The target is an FeS cluster biogenesis domain-containing protein from Bacillaceae.

Target sequence: MKLRITEEAKQQLEQIQDPERPLIRLFYDTEGCGCGVNGLPTIRLEKEERPTDRKVENEDYSVIIDDQQATFFKKDMKLDFMRGTFRLSSPDGILNPIIPIKDVKEGATV

Starting minibinder sequence: SELTREDFLEEKEEYLEEANELIEKYRREAKNPKSEGDGRFARRELREYQMSRRVMKRFFAMYWREFFVLQ

Predicted starting complex, target first:
């Protein structure tokens, strides 16, 4: 599992970086829309790994995902930043076209 | 840093166009599979993209209210 982060996304991540949350977590957000067990793949900055996490390949950042949530993502993914928001995509299609900066910084808890 | 209404609508339209195309693709492949394995894959992908589109439509509505309606 690999995440490519574009130069535009790196620049934005550096603007919002937090020494207390050095990790990038990919996660499947079931809380944001009240959709029950259905959710949306997204990202957030995170403090620490959990025992159930696996690594996601990236040359510049420590990227993690819960092992049970990996099924909602793709083998190869791209994180981009455009038009004031992040976008998560794969060769198979757009996974999440609008990831607000505030959700990445604060977590998409609802 | 500010997402405009025009940019939001463009992102939404681009996503929905692609999602609709992928749903139609996998609907066709599920109906006429080349093998049993291809049929199972297509049905799984179809369900996943249909669910993702439904969820994302709710996020679009929520974000629109938060960014452009609520003060």

All structures and effects on binding described here are computed predictions, not laboratory measurements.

The starting binder is the first template, the design on which replacements are made. The first step combines Y to W at position 15, in helix 1, with F to N at position 59, in helix 2. Y15 rests against target I94 and P97, and F59 against target G32, C33 and L40. The pair is predicted to be severely damaging. The binder can no longer be placed reliably on the target, so contacts offer no explanation, and neither replacement can be blamed alone.

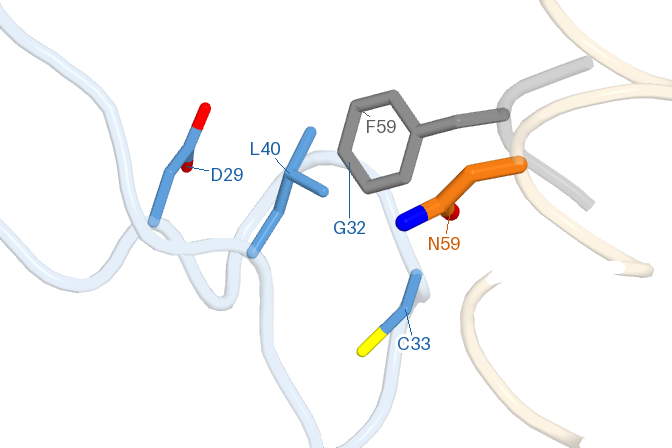
F to N at position 59, with the old side chain gray, the new one orange, and target D29, G32, C33 and L40 blue. Here and below, any dashes link polar atoms that lie close in one sampled model; the description keeps to bonds found in a majority of the models.

Next comes E to M at position 18, in helix 1. The glutamate lies against target G93 and I94 and hydrogen bonds to the I94 backbone. The replacement is predicted to be harmless, and the template stays. Methionine loses the hydrogen bond but touches both residues, which seems sufficient in this template.

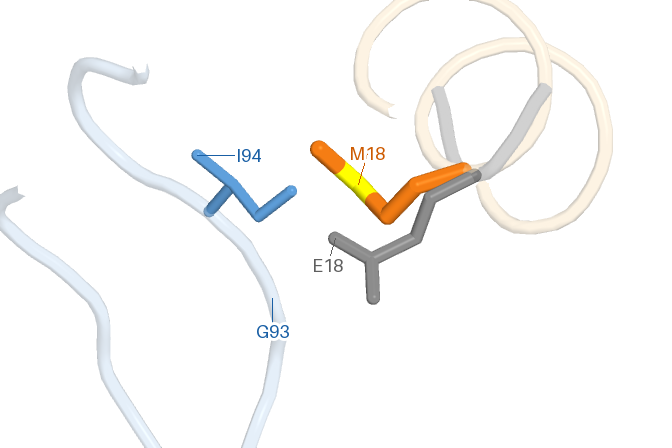
E to M at position 18, beside target G93 and I94.

In helix 2, binder Y63 contacts target I98 and P100 and hydrogen bonds to target D103. With Y to S at position 63, predicted binding is weaker. Serine makes no lasting contact, probably because it is too short to reach the surface that the ring covers.

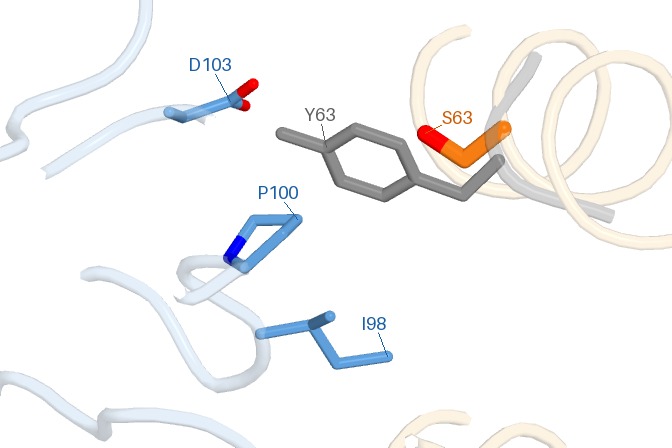
Y to S at position 63, with target I98, P100 and D103.

The following step pairs M to E at position 56 with E to Q at position 66, both in helix 2. M56 nestles against target L40, N96 and P97, while E66 forms a salt bridge with target K102. Together they are predicted to destabilize the complex. E56 still touches L40 and P97, but Q66 has no steady partner. A charge against nonpolar side chains, the lost salt bridge, or both could be responsible.

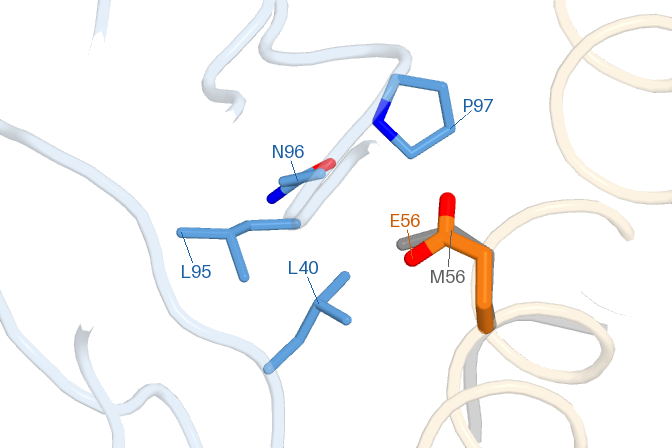
M to E at position 56, with target L40, L95, N96 and P97.

F to Q at position 59 removes the ring that meets target G32, C33 and L40. This variant is a better predicted binder and becomes the template. Glutamine keeps only the L40 contact, and binder V55 now reaches L40 too. A slimmer, flexible side chain may let the helix settle more comfortably here.

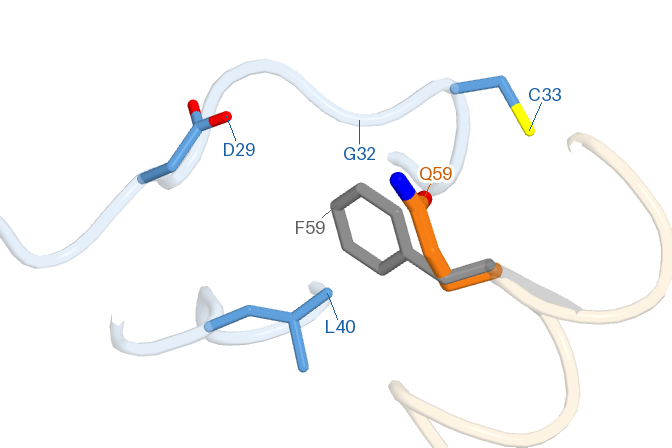
F to Q at position 59, with target D29, G32, C33 and L40.

Binder D7, in helix 1, leans on target R83. D to Y at position 7 is predicted to be tolerated, and is not carried forward. Tyrosine touches target M82 and R83 and hydrogen bonds to the M82 backbone. However, binder E11 and E14 lose their salt bridges to R83, perhaps cancelling the gain.

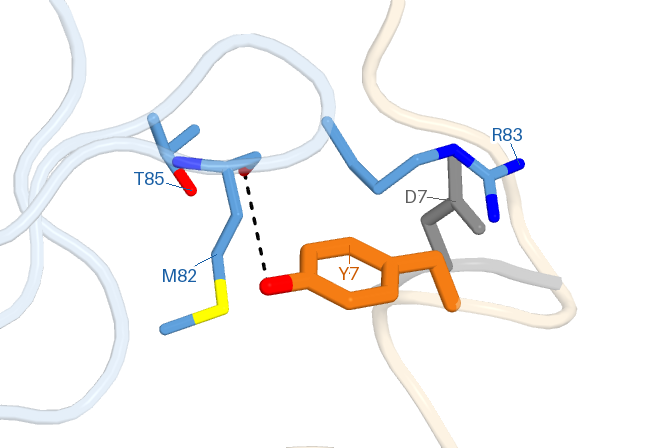
D to Y at position 7, with target M82, R83 and T85.

R to H at position 58 alters a helix 2 residue that only grazes target C33 and C35. Predicted binding is essentially unchanged, so the template stands. Histidine brushes the same cysteines, suggesting that this position contributes little.

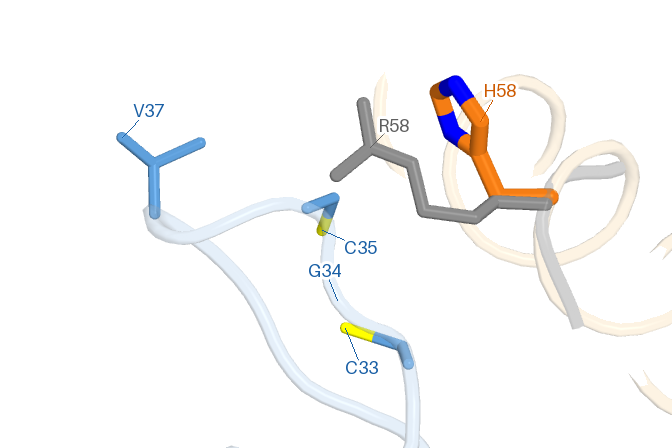
R to H at position 58, near target C33, G34, C35 and V37.

E to K at position 11 reverses a charge in helix 1. The glutamate contacts target R83 and I98 and forms salt bridges with target R83 and R87. The reversal is predicted to be harmless, though it is not adopted. Lysine retains the packing and hydrogen bonds to target T85 and the M82 backbone. These bonds may offset the lost bridges and the positive charge now close to R83.

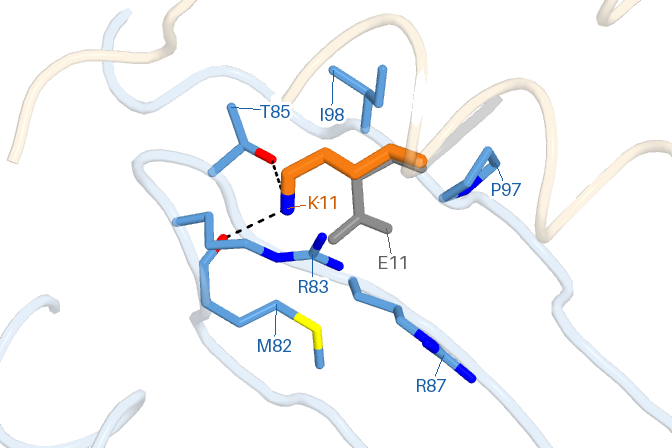
E to K at position 11, with target M82, R83, T85, R87, P97 and I98.

Another step joins D to K at position 7, beside target R83, with E to L at position 18, beside target G93 and I94. The combination is predicted to be tolerated, leaving the template as it is. Both new side chains keep those neighbours, although leucine cannot hydrogen bond to the I94 backbone. Packing again appears to suffice in this background.

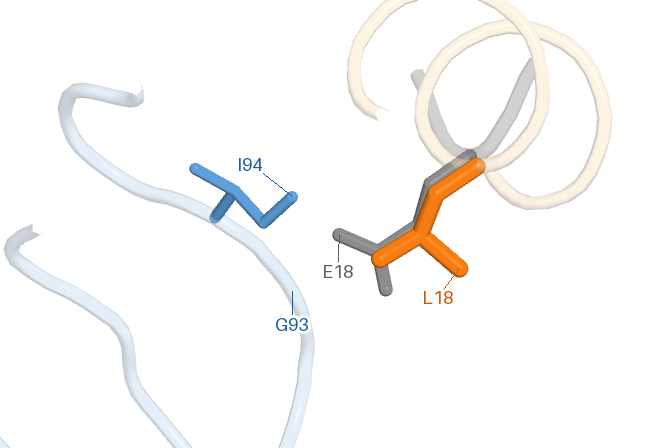
E to L at position 18, beside target G93 and I94.

Binder M51, in helix 2, touches target N38. M to L at position 51 makes little difference to predicted binding and is set aside. Leucine meets the same asparagine, so the two nonpolar side chains seem interchangeable.

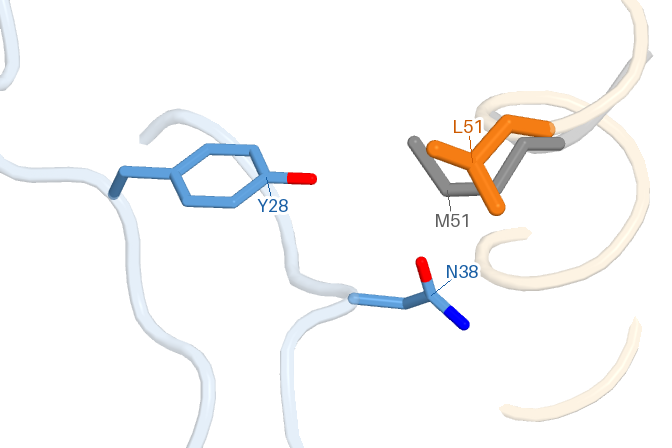
M to L at position 51, with target Y28 and N38.

E to I at position 11 exchanges the glutamate that bridges target R83 and R87 for a branched hydrocarbon. The replacement is predicted to be advantageous and enters the template alongside Q59. Isoleucine sits against target R83 and P97. Compact packing on the proline ring and the arginine is plausibly worth more here than salt bridges, which must compete with water.

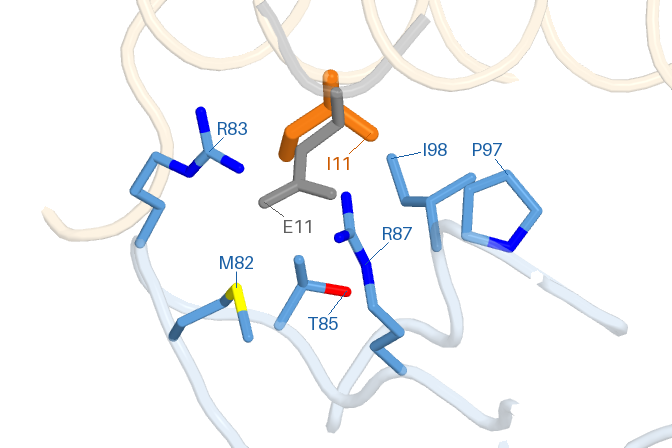
E to I at position 11, with target M82, R83, T85, R87, P97 and I98.

Y to K at position 63 replaces the tyrosine that covers target I98 and P100 and hydrogen bonds to D103. The result is a poorer predicted binder. Lysine reaches both nonpolar residues and forms a salt bridge with D103, so the contacts alone do not explain the decline. Taken with serine, it suggests that a broad ring suits this surface best.

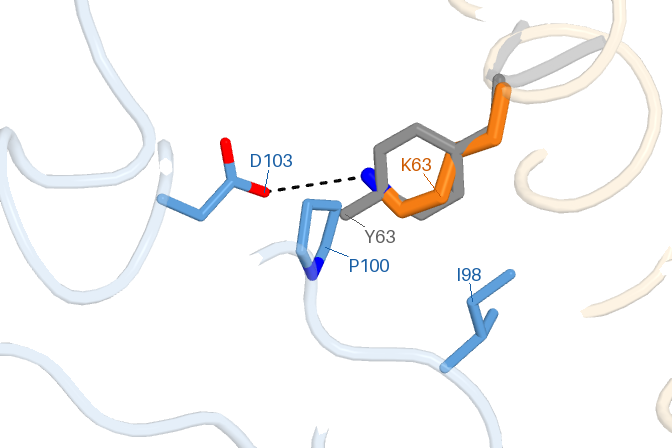
Y to K at position 63, with target I98, P100 and D103.

The next step makes D to G at position 7, which touches target R83, and M to R at position 51, which touches target N38. The pair is predicted to stabilize the complex, and both join the template. Glycine scarcely reaches R83, while binder E10 now rests against it. R51 hydrogen bonds to target Y28 and the G39 backbone. These bonds are an appealing explanation, but neither replacement is tested alone.

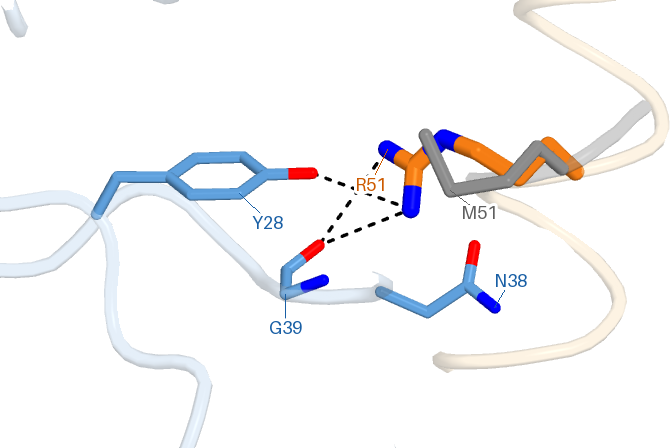
M to R at position 51, with target Y28, N38 and G39.

E to M at position 18 is now made on this template, where glutamate still contacts target G93 and I94 and bonds to the I94 backbone. It is predicted to be harmful. Methionine touches only I94, giving up G93 as well as the hydrogen bond. That extra loss may explain why a replacement tolerated in one background is costly in another.

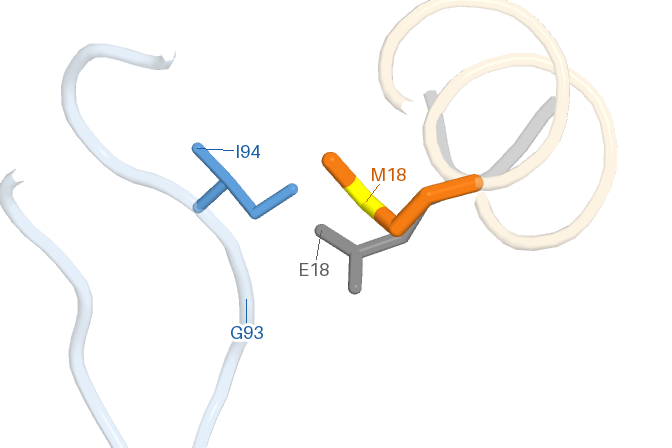
E to M at position 18, beside target G93 and I94.

Binder E14, in helix 1, forms salt bridges with target R83 and R87. After E to V at position 14, predicted binding is much weaker. Valine makes only a glancing contact with target I94. With position 11 no longer acidic, E14 is probably the main counter-charge for R87, a role valine cannot fill.

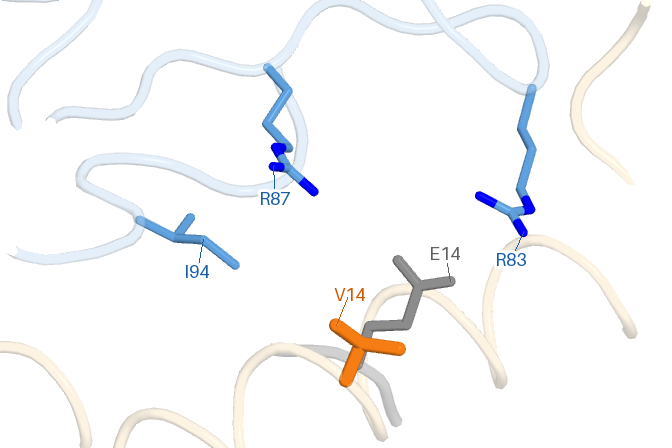
E to V at position 14, with target R83, R87 and I94.

F to D at position 8 changes a helix 1 residue that presses against target I98. This is predicted to destabilize the complex greatly, and no dependable bound arrangement emerges. A likely cause is that a short, charged side chain cannot replace a ring against isoleucine.

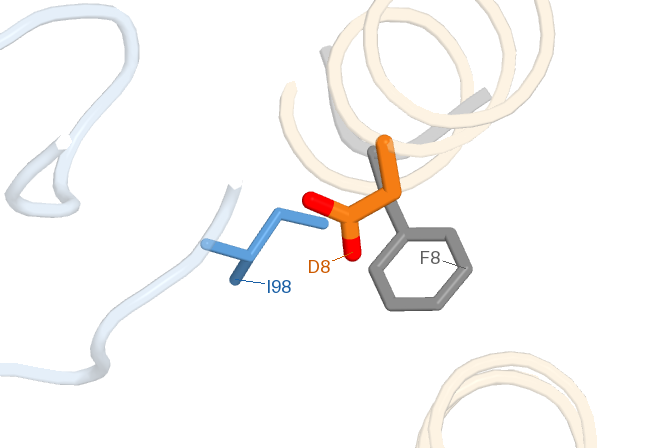
F to D at position 8, beside target I98.

I to W at position 11 enlarges the side chain lying against target R83 and P97. The variant is a far poorer predicted binder. Tryptophan contacts target M82, R83, R87 and I98, but leaves P97, and binder E10 and E14 lose their salt bridges to R83. Its bulk seems to disrupt the neighbouring charge pairs.

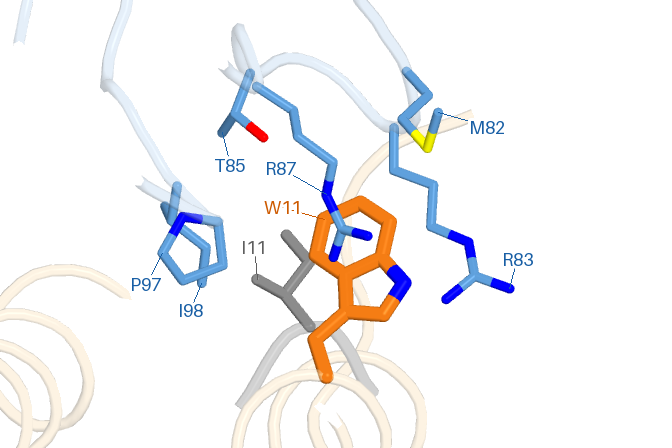
I to W at position 11, with target M82, R83, T85, R87, P97 and I98.

The best design overall carries D to G at position 7, E to I at position 11, M to R at position 51 and F to Q at position 59. Its predicted binding is far stronger than that of the starting binder, and its interface is modelled with confidence.

Final sequence: SELTREGFLEIKEEYLEEANELIEKYRREAKNPKSEGDGRFARRELREYQRSRRVMKRQFAMYWREFFVLQ

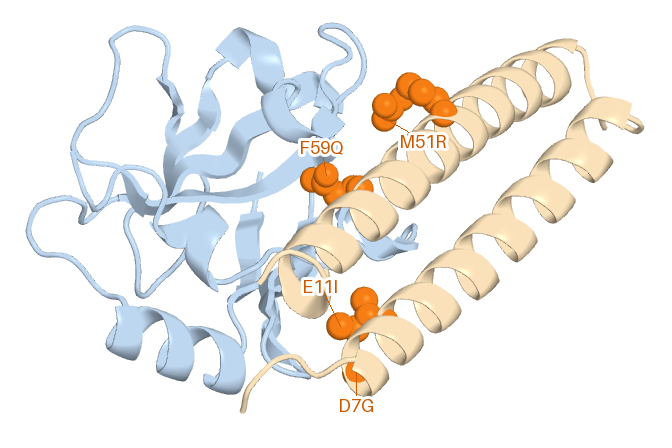
The final complex, with the target pale blue, the binder pale orange and the side chains that differ from the start as orange spheres.

The predictions favor a binder that covers the target's nonpolar I94, P97, I98 and P100 with aromatic residues at positions 8, 15, 60, 63 and 67. Single replacements support this at positions 8 and 63, while the rest is inferred from contacts. Position 11 does best with a compact hydrophobic side chain, and binder V55, M56 and Q59 gather around target L40.

Around this core, the predictions favor matched polar partners: binder E10 and especially E14 for the target's R83 and R87 patch, E18 for the target I94 backbone, and E66 for target K102. Binder R51, favored together with G7, reaches target Y28 and G39. Positions 7 and 58 appear permissive. The choices to avoid are losing the ring at 8 or 63, losing the acid at 14, tryptophan at 11 and, in the final background, methionine at 18. The binder pairs W15 with N59 and E56 with Q66 are also disfavored.